# Minibinder design against a bacterial hydrogenase maturation protease

The target is a bacterial hydrogenase maturation protease.

Target sequence: MGARVIGIGNPLRGDDGVGPAVVEALKRRGLPEGVEAVDGGQAGLGLVGLMEGADRVVLVDAAEMGAEPGAFRAFGPEEALMAGEALGCGVHGARVGVALRMAEALGCLPPDVKVVGVQPRQMGWGVGLSREVSQALPRVVRAVLEVLGSSCGSCIREE

Starting binder sequence: QTIMEKAMELVDELRKMVKGNKDLEKLLKELEKLLEKLDELAKIEGGEEEYEKVKREAYKVMARFDEKGDRIEMKKELEKLNN

The predicted pose of the binder on its target:
Amino acid sequence: MGARVIGIGNPLRGDDGVGPAVVEALKRRGLPEGVEAVDGGQAGLGLVGLMEGADRVVLVDAAEMGAEPGAFRAFGPEEALMAGEALGCGVHGARVGVALRMAEALGCLPPDVKVVGVQPRQMGWGVGLSREVSQALPRVVRAVLEVLGSSCGSCIREE
Amino acid sequence: QTIMEKAMELVDELRKMVKGNKDLEKLLKELEKLLEKLDELAKIEGGEEEYEKVKREAYKVMARFDEKGDRIEMKKELEKLNN
């Protein structure tokens, strides 16, 4: 089973760095067996290549969801495609949606794709996450691991 | 076949979004040619190896499209801050 976490965003633009921050936190925590974490940079269509070959992909991105800064939500495969279409004018929602549509059109979309979107406070130029997004980061990391099922796989109890 | 038609429709949508940006339009033309080649190779018995090579070329063009688009968007945001 090959699972891939892809963090998307620009760490030089405030909360747009949340995806890369999650990837770094996962690497520091230690990845479950069969899981890799990849810094996807500002990939849009390039996500097609970054997703190829994985059985499960979790994309982590800042997303404008009309929620409080630091709120986060996991989108299923159907919601992820619809979110890309519905949020077509968003900063990163449009790029993720375009990539998912292209991967689907080419027949290379992984069978299990989830998007974890984190509500930004601000994405202006500047290094560092806002307090709200930074405080949410541990919970976002745990949500990513729960989506992967890796906490269950790595914590299977001996019976 | 229907799969490639969907990919071409998406390229057409992207072309409308980047109208007036010559560099991005050029990259979409390159992508379109590679997608057409993939469609042709998918119909040929024994074309799997070349299909994979062309697919990887398409991935590279997609990445270049992202990089060029990011530079253009950054320029627009910097101009807004100066206003």

All structures and effects here are computed, not measured, with each effect drawn from a comparison of predicted interfaces.

## Round 1

What does G69A, in the binder's third helix, do?

Predicted binding is essentially unchanged, so the starting binder remains the template, the best design so far. Gly69 has no steady target contact, and alanine only grazes the target's Arg95. Nearby, binder Asp66 loses its contact with target Ala43 and a backbone hydrogen bond to Gly44, at no evident net cost.

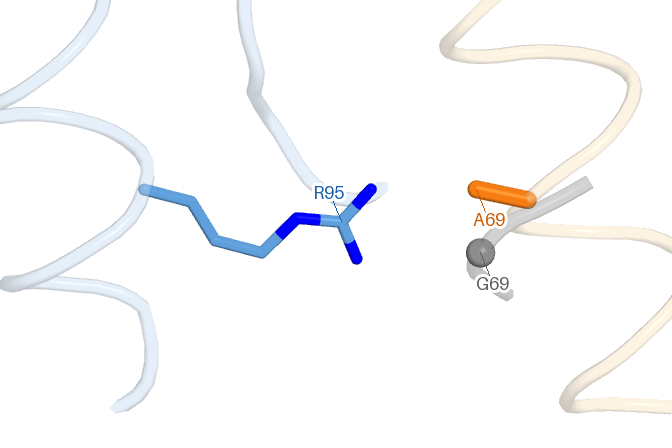
G69A beside target Arg95, with the old side chain gray, the new one orange and target residues blue. Dashes in these pictures mark polar contacts in a single prediction; the text follows the consensus of the predictions, so the two can differ.

## Round 2

How does the binder fare with Y59R, also in helix 3?

It is predicted to bind worse, and the mutation is dropped. Tyr59 lies against the target's Val48, Gly49 and Glu52 and hydrogen-bonds to Glu52. Arginine offers only a salt bridge to Glu52, and binder Met62 loses touch with target Met102. The charge pair apparently cannot replace the ring's broad packing.

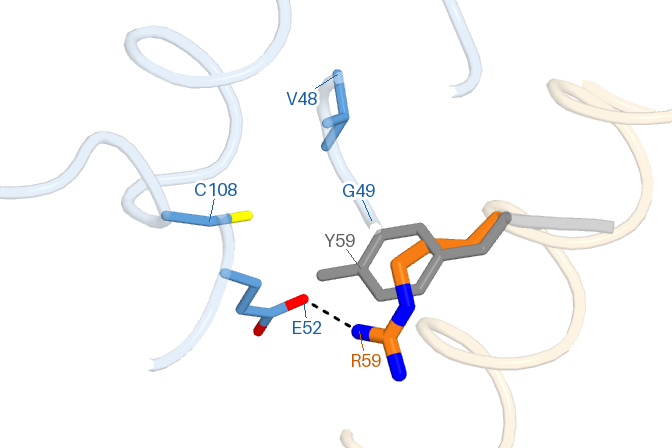
Y59R with target Val48, Gly49, Glu52 and Cys108.

## Round 3

What follows from L14K in helix 1?

Predicted binding is weaker, so the template stays. Leu14 packs against the target's Leu45 and Val98, whereas lysine reaches only Val98. Binder Leu81 gains contact with target Trp125, and binder Asp66 loses the same contacts as in round 1. A charged side chain probably suits this greasy patch poorly.

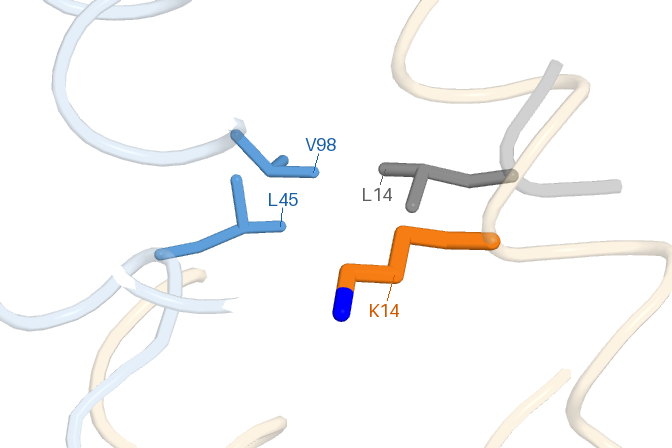
L14K with target Leu45 and Val98.

## Round 4

Does L81V, near the end of helix 3, matter?

Predicted binding holds level, and Leu81 is retained. Neither side chain makes steady contact with the target, which may be why the swap counts for little.

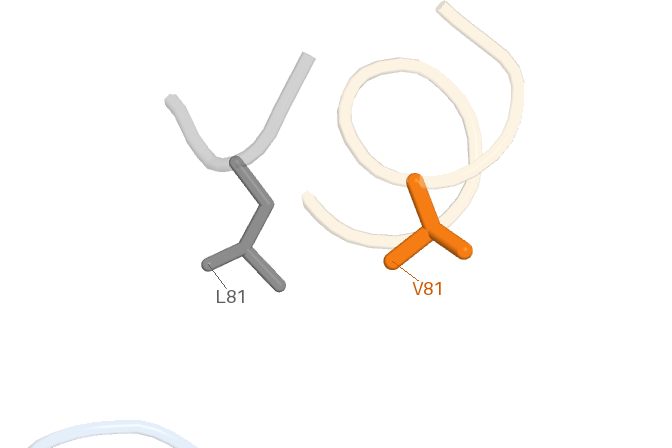
L81V, with the old binder overlaid on the new pose and no target residue near enough to draw.

## Round 5

What is the effect of L14I+F65W+D66Q+D70N?

This variant is predicted to bind worse and is set aside. Ile14 and Trp65 preserve their predecessors' contacts, including target Leu45. Binder Asp66 hydrogen-bonds to the backbone of the target's Gly44, Leu45 and Gly46, while Gln66 bonds to Gly40, Gly46 and Leu47 instead. Asn70 still touches target Gln42 but lacks Asp70's hydrogen bond to it and salt bridge to Arg95.

Elsewhere, the binder gains packing on target Trp125 but loses the Tyr59 hydrogen bond and Met62's contact with target Met102. No single mutation can be blamed.

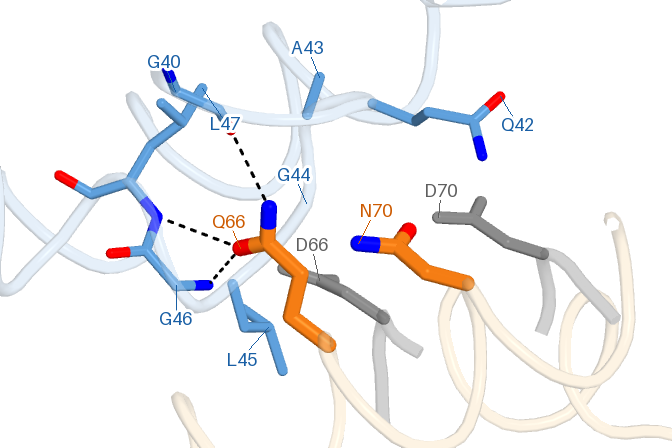
D66Q and D70N with target Gly40, Gln42 and Gly44 through Leu47.

## Round 6

What happens with I3R, near the start of helix 1?

Predicted binding is stronger, and the variant becomes the template. Isoleucine and arginine both rest against the target's Ala105, so the contacts do not explain the gain. Arginine's long stem can pack while its charged tip stays in water, which may suit this position.

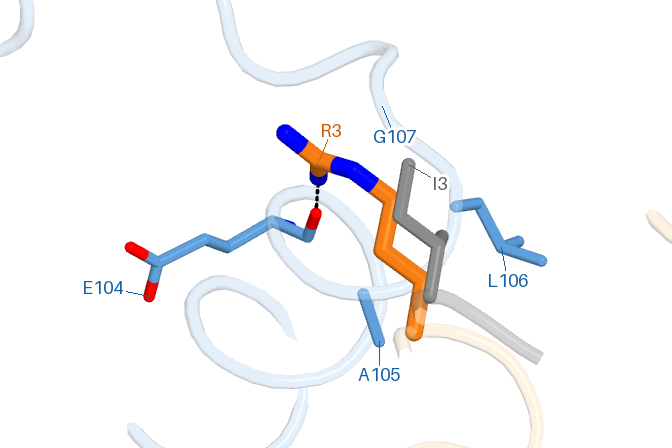
I3R with target Glu104, Ala105, Leu106 and Gly107.

## Round 7

How does L10I, further along helix 1, compare?

The binder is predicted to bind better, so Ile10 joins Arg3 in the template. Leu10 touches the target's Val98, Arg101 and Met102, and isoleucine keeps only the last two. Its different branching might fit more comfortably, but the contacts alone give no reason for the improvement.

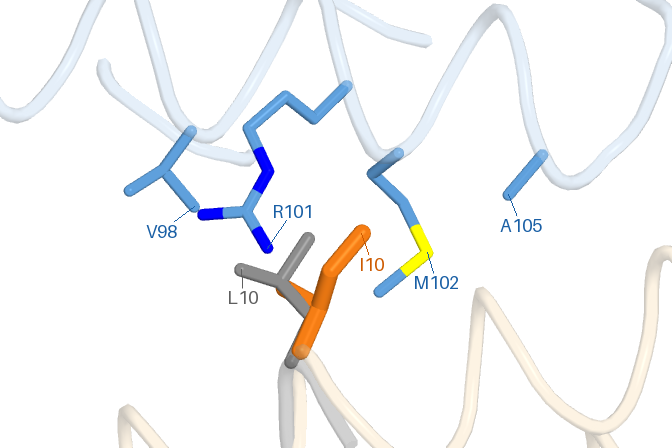
L10I with target Val98, Arg101, Met102 and Ala105.

## Round 8

What does M74L do in helix 3?

It leaves predicted binding about the same and is not adopted. Both hydrophobic side chains lie against the target's Trp125, whose large ring seems to accept either.

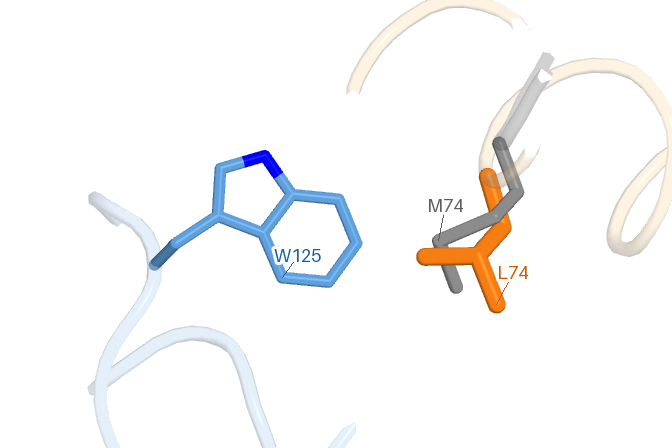
M74L beside target Trp125.

## Round 9

How does Q1P+D70N+M74L+N82P turn out?

Predicted binding hardly moves, and the template stands. Positions 1 and 82, at the binder's ends, have no steady target contact before or after, and Leu74 again meets target Trp125. Asn70 trades aspartate's salt bridge with target Arg95 for hydrogen bonds to Arg95 and the Gln42 backbone, suggesting that a charge is dispensable here.

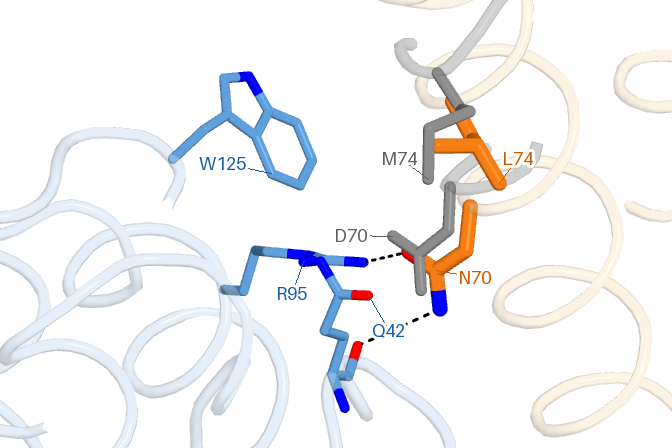
D70N and M74L with target Gln42, Arg95 and Trp125.

## Round 10

What comes of L14M+L35V+K55E+D66S?

Predicted binding is far weaker, and the set is discarded. The complex cannot be modelled with confidence, so the new contacts are unknown. In the template, Leu14 meets the target's Leu45 and Val98, Leu35 in helix 2 meets Leu106, and Lys55 pairs with Glu52. Asp66 holds the target's Gly44 to Gly46 backbone and forms a salt bridge with Arg95.

Glu55 could repel target Glu52, and serine may be too short to stand in for aspartate, but these effects cannot be separated.

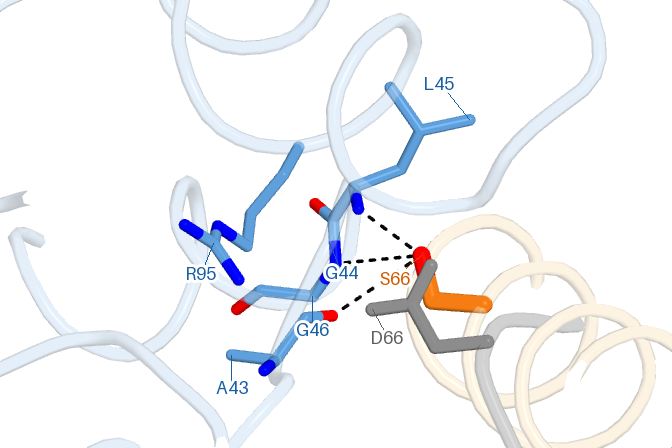
D66S with target Ala43, Gly44, Leu45, Gly46 and Arg95.

## Round 11

Does E77M, late in helix 3, make a difference?

There is no clear change in predicted binding, so Glu77 stays. Glutamate forms a salt bridge with the target's Arg13 and a hydrogen bond with Trp125, while methionine simply packs against Trp125. The nonpolar contact may offset the polar ones, or this site may contribute little.

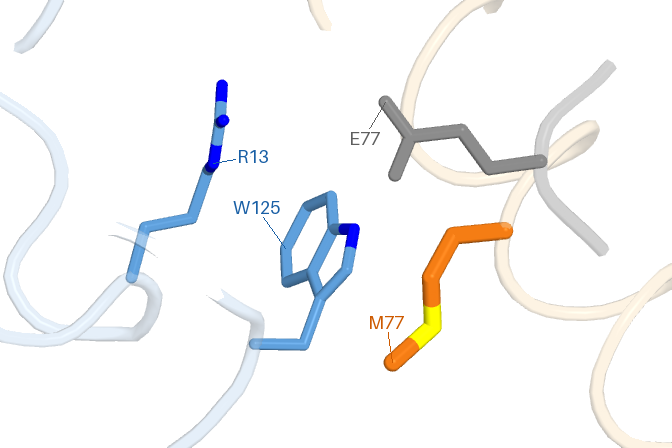
E77M with target Arg13 and Trp125.

## Round 12

What about M74A?

The variant is predicted to bind about as well as the template, which is kept. Alanine only brushes the target's Trp125, where methionine packs against it. Together with round 8, this suggests that little depends on the packing at position 74.

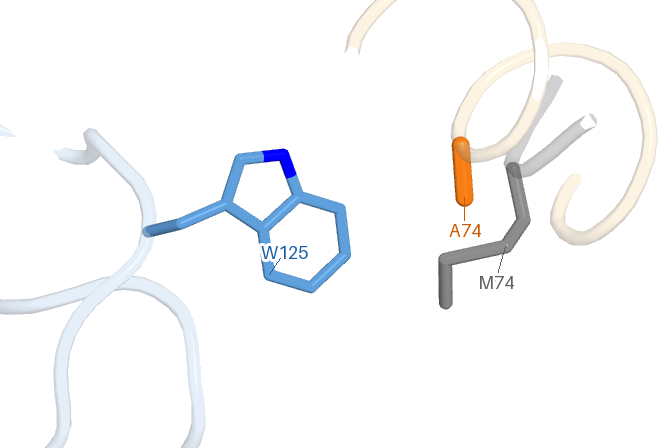
M74A beside target Trp125.

## Round 13

What does A7N do in helix 1?

Predicted binding becomes weaker, and Ala7 is retained. Both residues lightly touch the target's Met102, Ala105 and Leu106, so no lost contact explains the result. A larger, polar amide may be unwelcome beside these nonpolar groups, and asparagine also favors a helix less than alanine does.

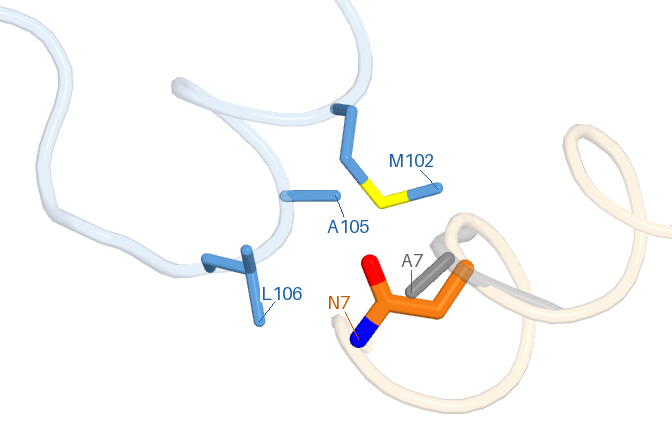
A7N with target Met102, Ala105 and Leu106.

## Round 14

How does the binder respond to V11I+M62S+F65I+D66Q?

It is predicted to bind much worse, leaving the template in place. Ile11, like valine, only skims the target's Met102. Ser62 keeps target Leu45 but gives up methionine's contacts with Val48 and Met102, and Ile65 loses phenylalanine's hold on Leu45. Gln66 touches target Ala43 and Gly44 without aspartate's backbone hydrogen bonds or salt bridge. The combined loss of packing and polar bonds is a likely cause.

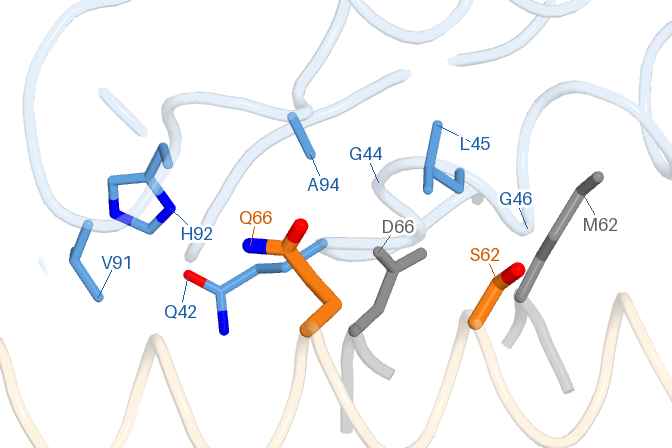
D66Q and M62S with target residues including Gln42, Gly44, Leu45 and Gly46.

## Round 15

What does D66L do on its own?

Predicted binding is far weaker, so Asp66 stays. Leucine merely leans on the target's Arg95, with no salt bridge and no hydrogen bonds to Gly44, Leu45 or Gly46. The binder shifts, and its Leu14, Met62 and Phe65 all lose target Leu45.

These target residues begin a helix, where exposed backbone NH groups typically welcome a carboxylate. Asp66 therefore appears to anchor the surrounding hydrophobic contacts.

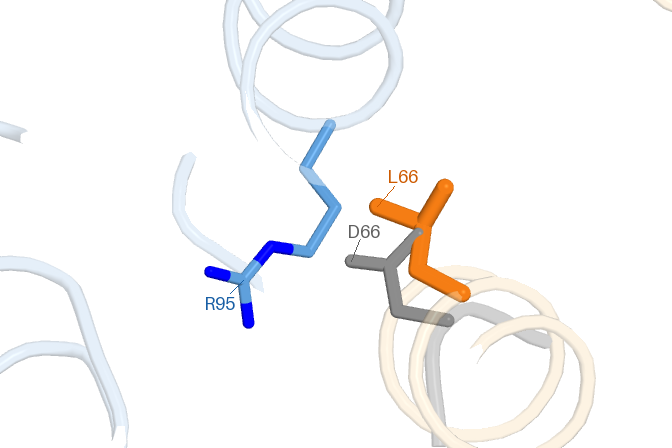
D66L beside target Arg95, with the old binder overlaid on the new pose.

## Round 16

What results from K6R+A63V+G69A+D70N?

Predicted binding is stronger, and all four mutations enter the template. Arg6 and Val63 graze the target's Ala105 and Gly46, respectively, as the old residues do, and Ala69 has no steady contact. Asn70 again replaces a salt bridge with hydrogen bonds to target Arg95 and the Gln42 backbone.

No one mutation earns the credit: G69A alone is neutral in round 1, and D70N belongs to a neutral set in round 9.

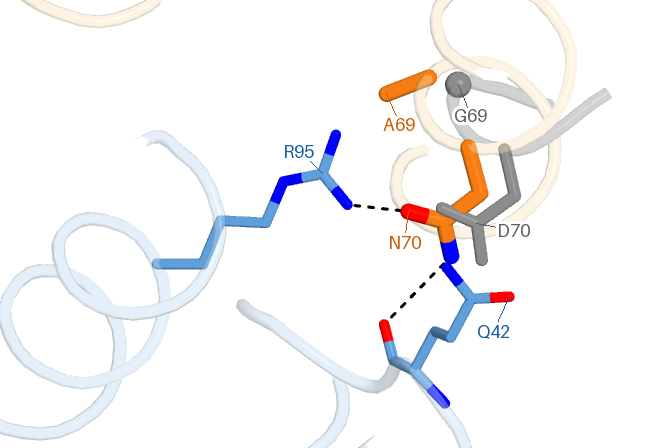
D70N and G69A with target Gln42 and Arg95.

## Round 17

Where does M62L+A69E+N70T+E77S lead?

The variant is predicted to bind worse and is not kept. Leu62 retains the target's Leu45 and Val48 but misses Met102. Thr70 loses both of asparagine's hydrogen bonds, and Ser77 still touches target Trp125 but loses the Arg13 salt bridge. Binder Leu35 also parts from target Leu106. Glu69 adds a salt bridge to target Arg95, which apparently cannot offset these losses.

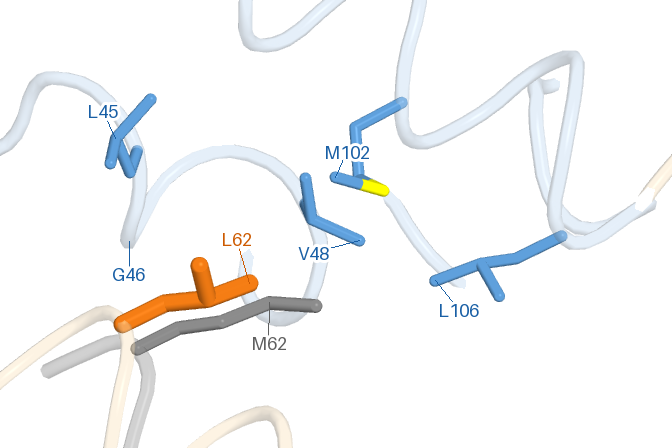
M62L with target Leu45, Gly46, Val48, Met102 and Leu106.

## Round 18

What is the effect of Y59F?

Predicted binding is about equal, and Tyr59 remains. Phenylalanine loses the hydrogen bond to the target's Glu52 but keeps the packing on Val48, Gly49 and Glu52 and adds Cys108. Read alongside round 2, this suggests that the ring matters more than the hydroxyl.

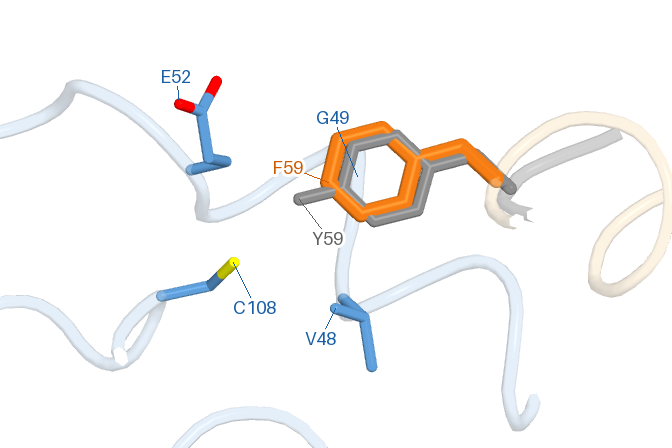
Y59F with target Val48, Gly49, Glu52 and Cys108.

## The resulting design

The best design comes from round 16 and carries I3R+K6R+L10I+A63V+G69A+D70N. It has a confidently modelled interface and is predicted to bind far better than the starting binder.

Final binder sequence: QTRMERAMEIVDELRKMVKGNKDLEKLLKELEKLLEKLDELAKIEGGEEEYEKVKREAYKVMVRFDEKANRIEMKKELEKLNN

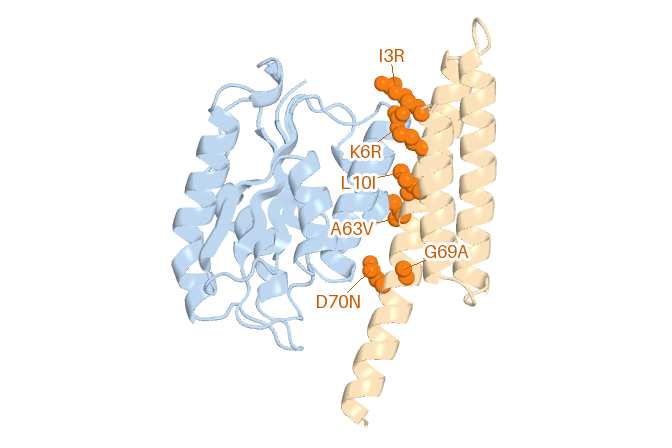
The whole final complex, with the target pale blue, the binder pale orange and side chains that differ from the start as orange spheres.

## What this target wants from a binder

The predictions favor aspartate at binder position 66, bonded to the target's Gly44 to Gly46 backbone. Every variant that replaces it is predicted to bind worse, though only leucine is tested alone. Around this anchor, they favor hydrophobic cover for the target's Leu45, Val48, Val98 and Met102, supplied by binder Ile10, Leu14, Met62 and Phe65, with an aromatic ring at 59. The evidence for Met62 and Phe65 comes only from contacts and combined mutations.

Arginine at binder position 3 and isoleucine at 10 each strengthen predicted binding, while Arg6, Val63, Ala69 and Asn70 are supported only as a group. Position 70 seems to accept aspartate or asparagine, and positions 74, 77 and 81 tolerate the single mutations tried.

The predictions argue against lysine at binder position 14, arginine at 59, asparagine in place of the small Ala7, and above all a nonpolar replacement for Asp66.